A minibinder against an actinomycete DUF35 domain

The site on this DUF35 domain-containing protein from Actinomycetes posed a mixed chemical problem. Hydrophobic side chains lay among acidic and basic ones, and both strands and loops exposed backbone groups, so a binder had to cover nonpolar surface while satisfying the polar groups it buried. Structures and outcomes here were all computed, and none came from an assay.

Target: MTSTSAEPDLYSIDDVGVPTLFGARDTAGNISFPYQTYGSVFNGDHGAFLTRTPLCGVGTVTAATTVFHRSNDGTPTPVRVASIALEEGPLIRAVLADGSAARPGDTVTATTVEIRRDGNTVRELRFALADSKEDA

Starting binder, 89 residues: GRVVILNVRLRKDGSVEILDENGKPVKLDSELDRHVAESARKMRELVERSRFLNPQIRGVGFKIDGVLYILRLLEDDPDALFRLEIIIN

The binder met the target with its first helix, the loop after it, and its third and fourth strands. Each variant was made from the current lead, initially this starting design, and compared with it.

When it came to Arg58Lys/Phe62Tyr, predicted binding got worse. The binder's loop residue Arg58 had sat near the target's like-charged Arg93, and Phe62, on the third strand, had rested against the target's His46. Lysine kept the charge and tyrosine added a hydroxyl, but the complex could not be placed reliably, leaving the cause open.

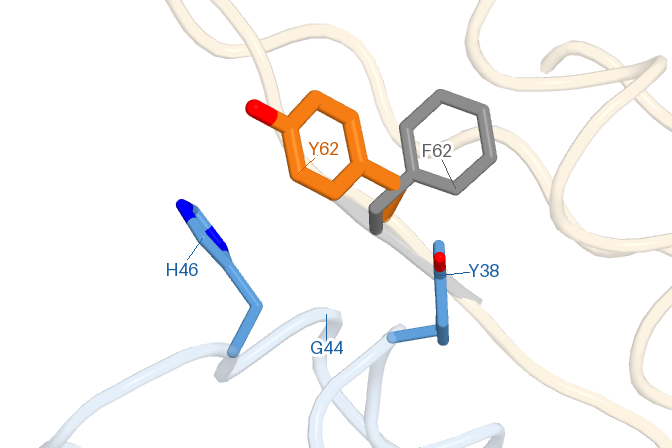
Phe62Tyr beside target Tyr38, Gly44 and His46, with the old side chain gray, the new one orange and target residues blue. The close-ups each come from a single predicted structure, whose polar contacts are dashed; the description keeps to bonds found in a majority of the models.

Arg49His/Leu53His presumably made the binder far inferior to the current lead in predicted binding. In the loop, Arg49 had formed salt bridges with the target's Glu7 and Asp9, while Leu53 had nestled against its Leu10, Tyr11, Phe33 and Leu125. No dependable pose emerged. Histidine, mostly uncharged yet polar, probably suited neither role.

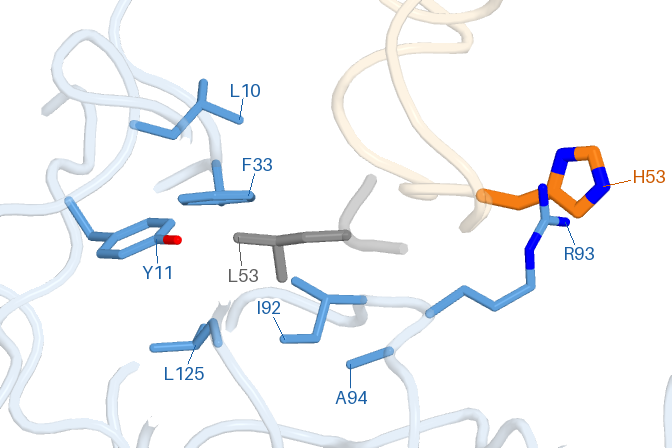
Leu53His laid onto the earlier pose, with target Leu10, Tyr11, Phe33 and Leu125 among the residues drawn.

The model said Ser50His/Phe52Glu greatly weakened the interface, and the pose became uncertain. Loop residue Ser50 had only grazed the target, but Phe52 had lain against its Glu7, Tyr11, Val95, Glu124 and Leu125, with a backbone hydrogen bond to Val95. Trading that ring for an acid among other acids seemed the likelier problem.

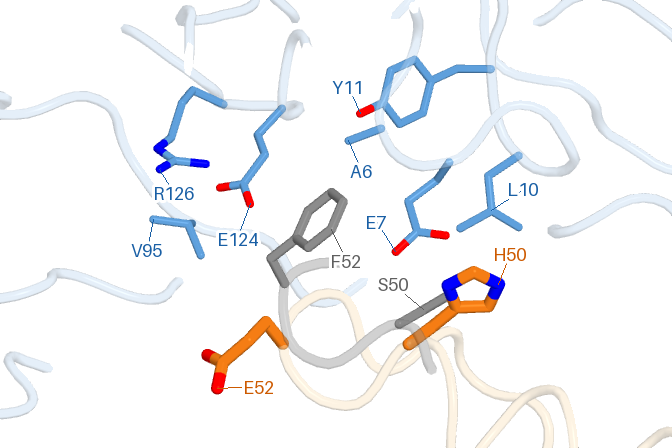
Ser50His/Phe52Glu near target Glu7, Tyr11, Val95 and Glu124.

With Phe52Gln/Ile70Thr applied, predicted binding was sharply reduced. The binder's Ile70, on the fourth strand, had touched the target's Val41. Both swaps replaced hydrophobic side chains with smaller polar ones and plausibly cost nonpolar contact, though the resulting arrangement was too uncertain to show this.

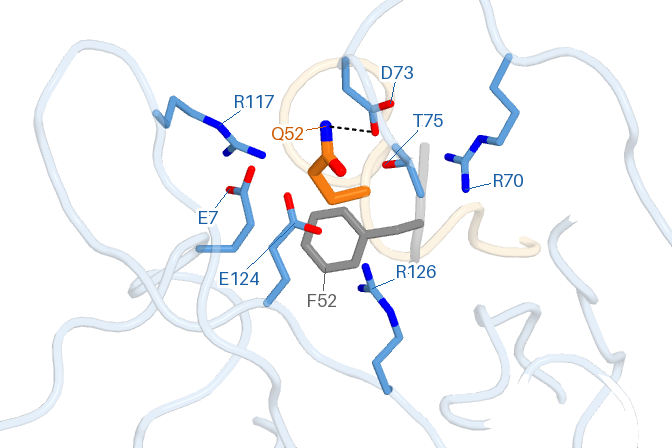
Phe52Gln near target Glu7, Arg117, Glu124 and Arg126.

As for Ser50Ile/Leu53Phe, modelled binding got worse, with no trustworthy pose. Both loop positions gained hydrophobic bulk. A rigid ring may have fitted poorly where leucine had met the target's Leu10 and Phe33, or isoleucine may have crowded the spot serine had left open.

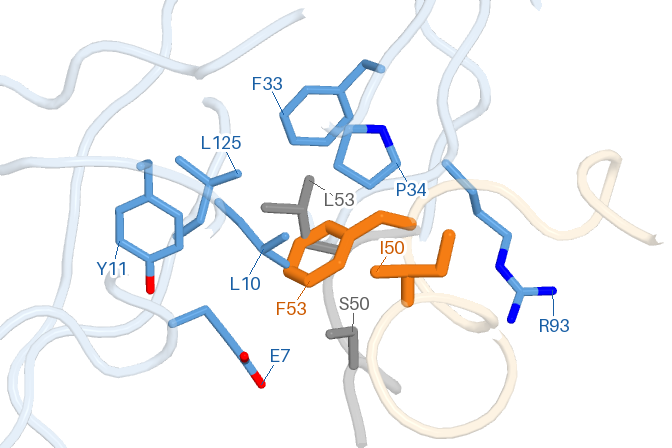
Ser50Ile/Leu53Phe near target Glu7, Leu10, Tyr11 and Phe33.

In terms of expected binding, Arg51Lys/Phe62Trp left the binder inferior to the current lead. Loop position 51 stayed positive where it had faced the target's Arg117, while the ring that had met the target's His46 grew. Crowding was possible, but the binder's placement was too doubtful to tell.

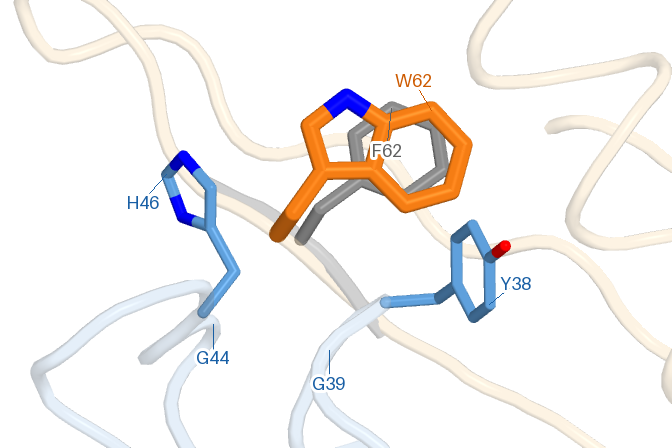
Phe62Trp near target Tyr38, Gly39, Gly44 and His46.

According to the model, Val60Ala/Lys63Pro weakened the interface severely, and no clear pose remained. On the third strand, Val60 had covered the target's Tyr38 and Gly39, and Lys63 had made a backbone hydrogen bond with its Gly44. Alanine offered less surface, and proline, lacking an amide hydrogen, may have disrupted the backbone pairing.

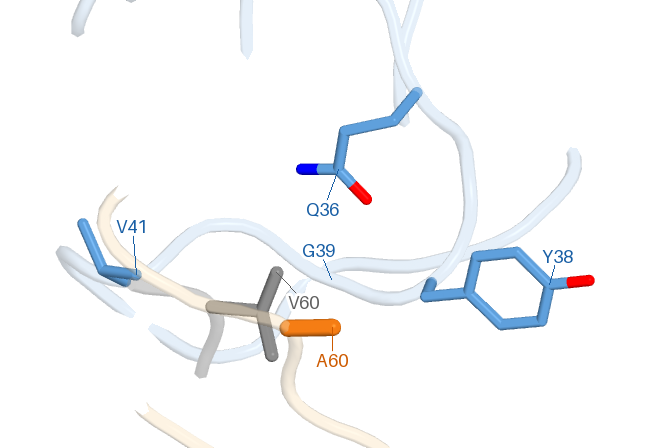
Val60Ala near target Gln36, Tyr38, Gly39 and Val41.

With Gly61Thr applied, predicted binding was enhanced. Glycine, on the third strand, had made backbone hydrogen bonds with the target's Gly39 and Ser40. Threonine kept the Ser40 bond and added packing on the target's Val41. The binder's Ile57 reached the target's Gln36, while its Gln56 lost hydrogen bonds to the target's Ser83 and Leu91. A side chain in place of flexible glycine probably steadied the strand and added contact. This variant became the current lead.

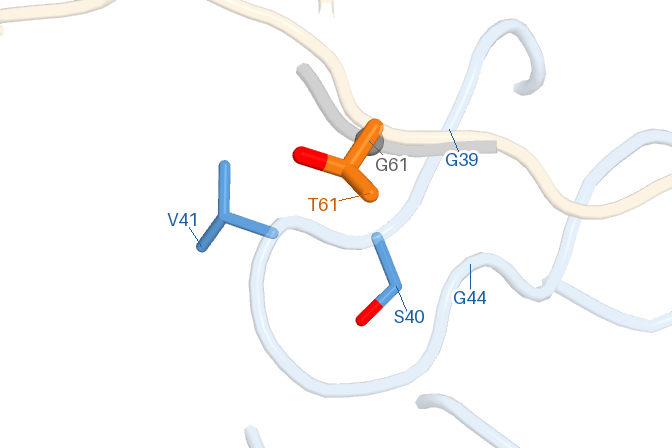
Gly61Thr near target Gly39, Ser40, Val41 and Gly44.

When it came to Phe52Trp/Ile64His, computed binding got much worse. In the current lead, Phe52 had touched the target's Arg70, Val95 and Glu124. Tryptophan held only Glu124 and lost the backbone bond to Val95. On the third strand, Ile64 had brushed the target's His46, and histidine found no stable partner. The binder's Leu46, Val60 and Thr61 also lost packing, suggesting that one or both swaps unsettled the wider interface.

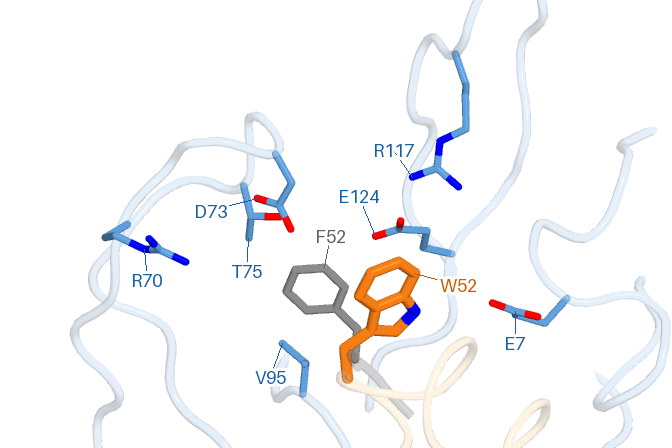
Phe52Trp near target Arg70, Val95 and Glu124.

For predicted binding, Asn54Ser/Thr61Gln made the binder superior to the current lead. Serine, in the loop, gave up asparagine's packing on the target's Arg93 but kept the backbone bond to it. Glutamine preserved the bond to the target's Ser40 and lay against Asn43 instead of Val41, a plausible match for a longer polar side chain. The binder's Ile57 moved from the target's Gln36 to Val41, and its Val60 left the target's Tyr38. Neither swap could be credited alone, and both were carried forward.

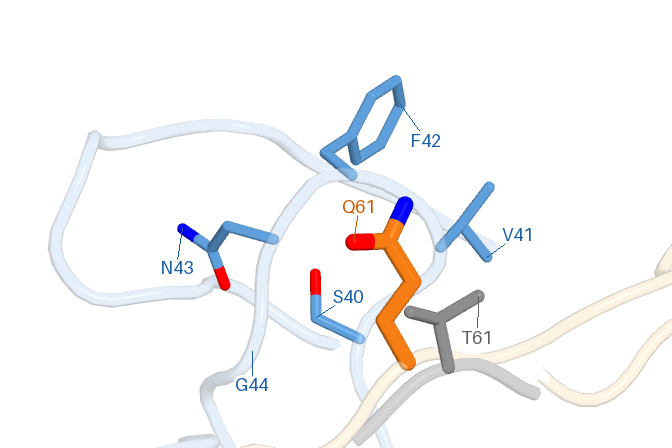
Thr61Gln beside the target stretch from Ser40 to Gly44.

The model said Leu46Gln/Ser50Glu weakened the interface. On the binder's helix, glutamine still touched the target's Pro34, as leucine had. Ser50 had by now settled against the target's Glu7, whereas glutamate made no lasting contact. Repulsion between the acids, or a more polar partner for the proline, could have contributed.

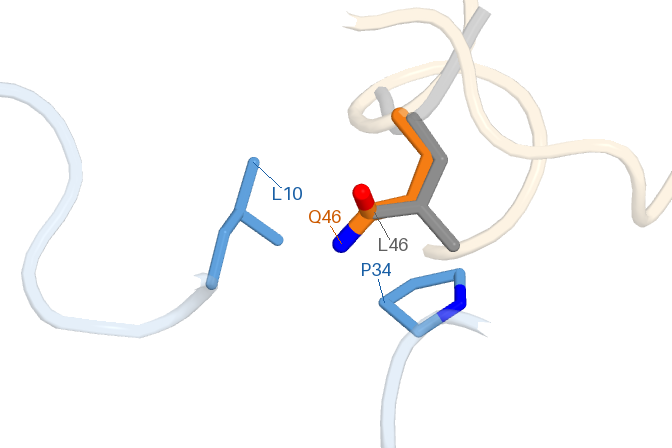
Leu46Gln near target Leu10 and Pro34.

With Arg49Ile/Ser50Thr applied, expected binding was greatly reduced and the pose was unresolved. Both original residues had leaned on the target's Glu7, and Arg49 had paired with the charges of Glu7 and Asp9. Isoleucine could form no such salt bridges, a likely cost, though threonine's branching may also have mattered.

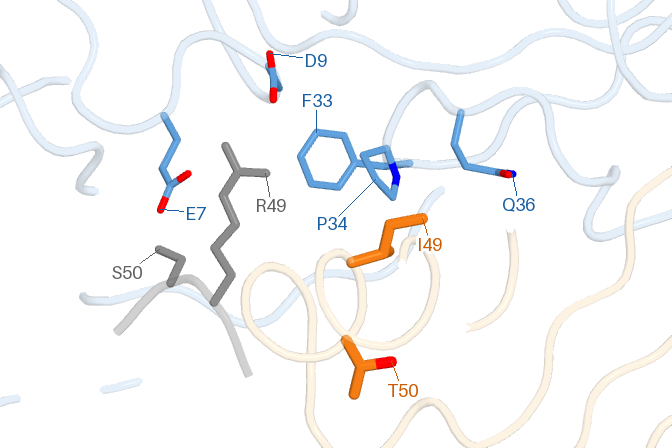
Arg49Ile/Ser50Thr laid onto the earlier pose, near target Glu7, Asp9 and Pro34.

As for Ser54Gln/Lys63Gln, modelled binding got better. Position 54 kept its backbone bond to the target's Arg93, and position 63 kept both its backbone bond and its packing with the target's Gly44. These unchanged contacts did not explain the gain. The variant became the current lead.

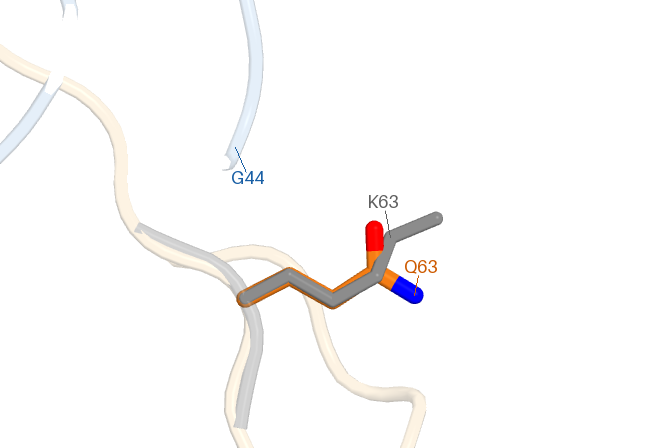
Lys63Gln beside target Gly44.

In predicted binding, Phe62Leu/Leu68Phe left the binder far inferior to the current lead. Leucine still met the target's His46. On the fourth strand, Phe68 only skimmed the target's Asn43 and Gly44, much as Leu68 had skimmed Gly44. The contacts gave little reason for so large a drop, though a flat ring may have suited the histidine better.

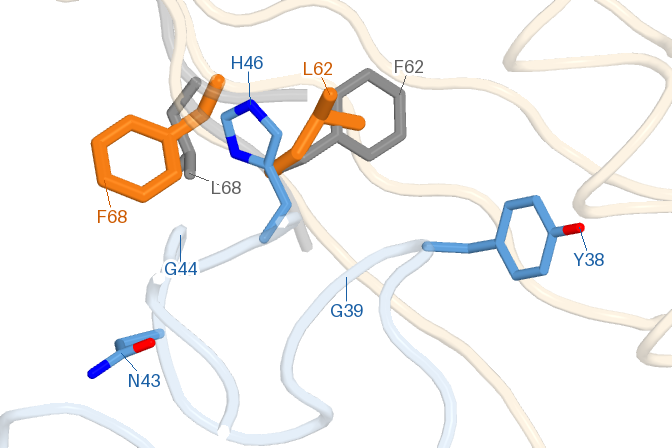
Phe62Leu/Leu68Phe near target Asn43, Gly44 and His46.

The model indicated that Gln54Asp weakened the interface. Aspartate lost the backbone bond to the target's Arg93 and merely brushed its Ile92. The binder's Phe52 slipped off the target's Ala6 and Tyr11, and its Glu45 neared the target's like-charged Asp9. Asparagine, serine and glutamine had all held the bond, suggesting that the negative charge disturbed the loop despite the nearby arginine.

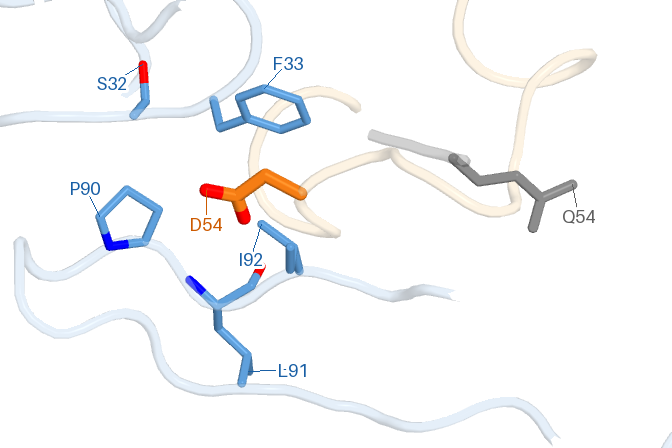
Gln54Asp with the old binder laid onto the new pose, near target Pro90, Leu91 and Ile92.

With Phe52Gln/Leu53Ala applied, predicted binding was heavily reduced. Both new side chains made only glancing contact, giving up the packing around the target's Tyr11 and Leu125. The backbone bond to its Val95 disappeared, the pose shifted, and the binder's Ser50 left the target's Glu7. The hydrophobic pair had apparently anchored the loop.

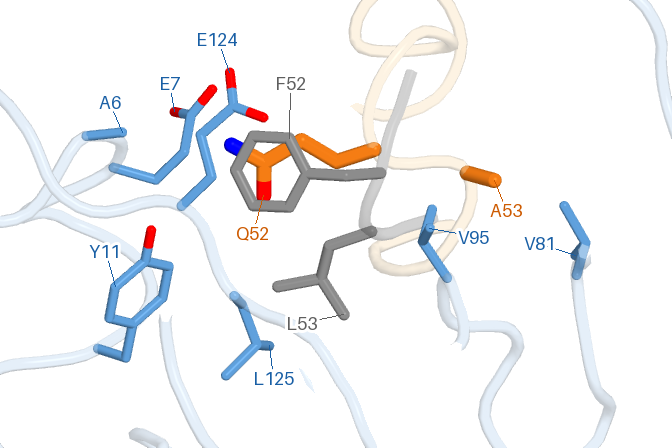
Phe52Gln/Leu53Ala near target Tyr11, Val95, Glu124 and Leu125.

When it came to Leu46Ile, computed binding stayed about where it was. Isoleucine lay against the target's Pro34 just as leucine had, so this helix position seemed to accept either shape. The current lead kept leucine.

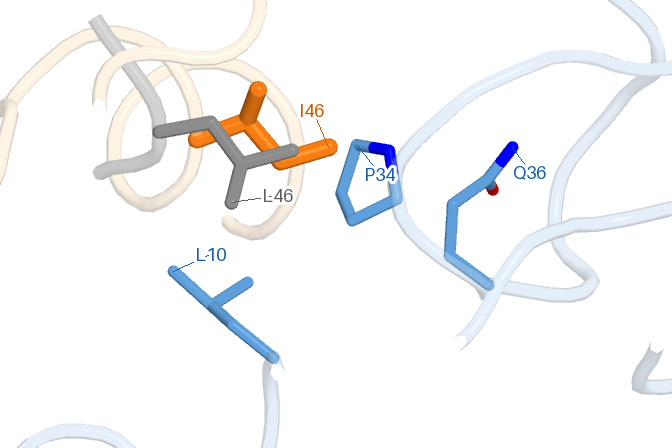
Leu46Ile near target Leu10, Pro34 and Gln36.

In terms of predicted binding, Phe52Lys made the binder inferior to the current lead. Lysine kept the backbone bond to the target's Val95, touched Val95 and Glu124, and gained a salt bridge with the latter. However, it lost the ring's contacts with the target's Ala6, Glu7, Tyr11 and Leu125, and sat near its positive Arg117 and Arg126. The salt bridge apparently could not repay the lost packing and added repulsion.

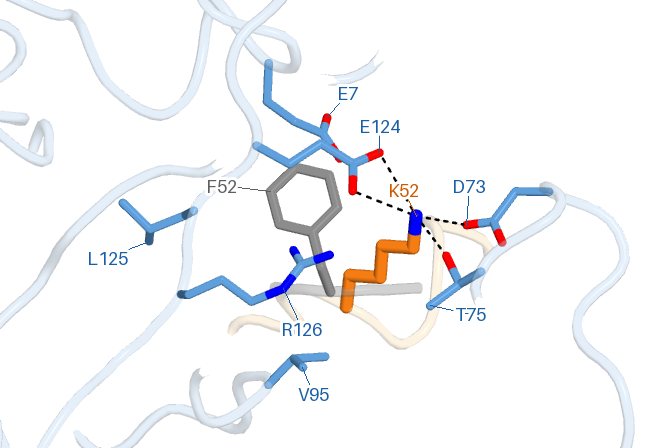
Phe52Lys near target Val95, Glu124, Leu125 and Arg126.

The best design overall was the Ser54Gln/Lys63Gln variant, which differed from the start by Asn54Gln/Gly61Gln/Lys63Gln. Its predicted binding was far better than the starting design's, and its interface was modelled with confidence.

Final binder: GRVVILNVRLRKDGSVEILDENGKPVKLDSELDRHVAESARKMRELVERSRFLQPQIRGVQFQIDGVLYILRLLEDDPDALFRLEIIIN

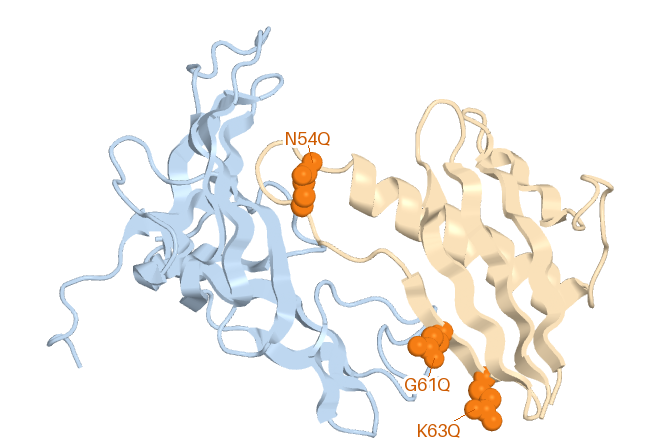
The whole final complex, target pale blue and binder pale orange, with side chains that differ from the start as orange spheres.

The predictions favored a binder loop with Phe52 and Leu53 against the target's hydrophobic patch around Tyr11, Phe33, Val95 and Leu125, and a positive Arg49 facing its Glu7 and Asp9. They also favored a small serine at binder position 50 and a neutral polar residue at 54 that preserved the backbone bond to the target's Arg93. On the third strand, the preferred pattern was Val60, Gln61, Phe62 and Gln63, with backbone bonds to the target's Ser40 and Gly44 and the ring against its His46. The helix covered the target's Tyr38 and offered leucine or isoleucine at position 46 to its Pro34.

The clearest swaps to avoid in the binder, each tested alone, were lysine at 52 and aspartate at 54. Paired swaps also argued, less directly, against any other change tried at 52, 53 or 62, losing the charge at 49, enlarging 50, and placing proline in the third strand.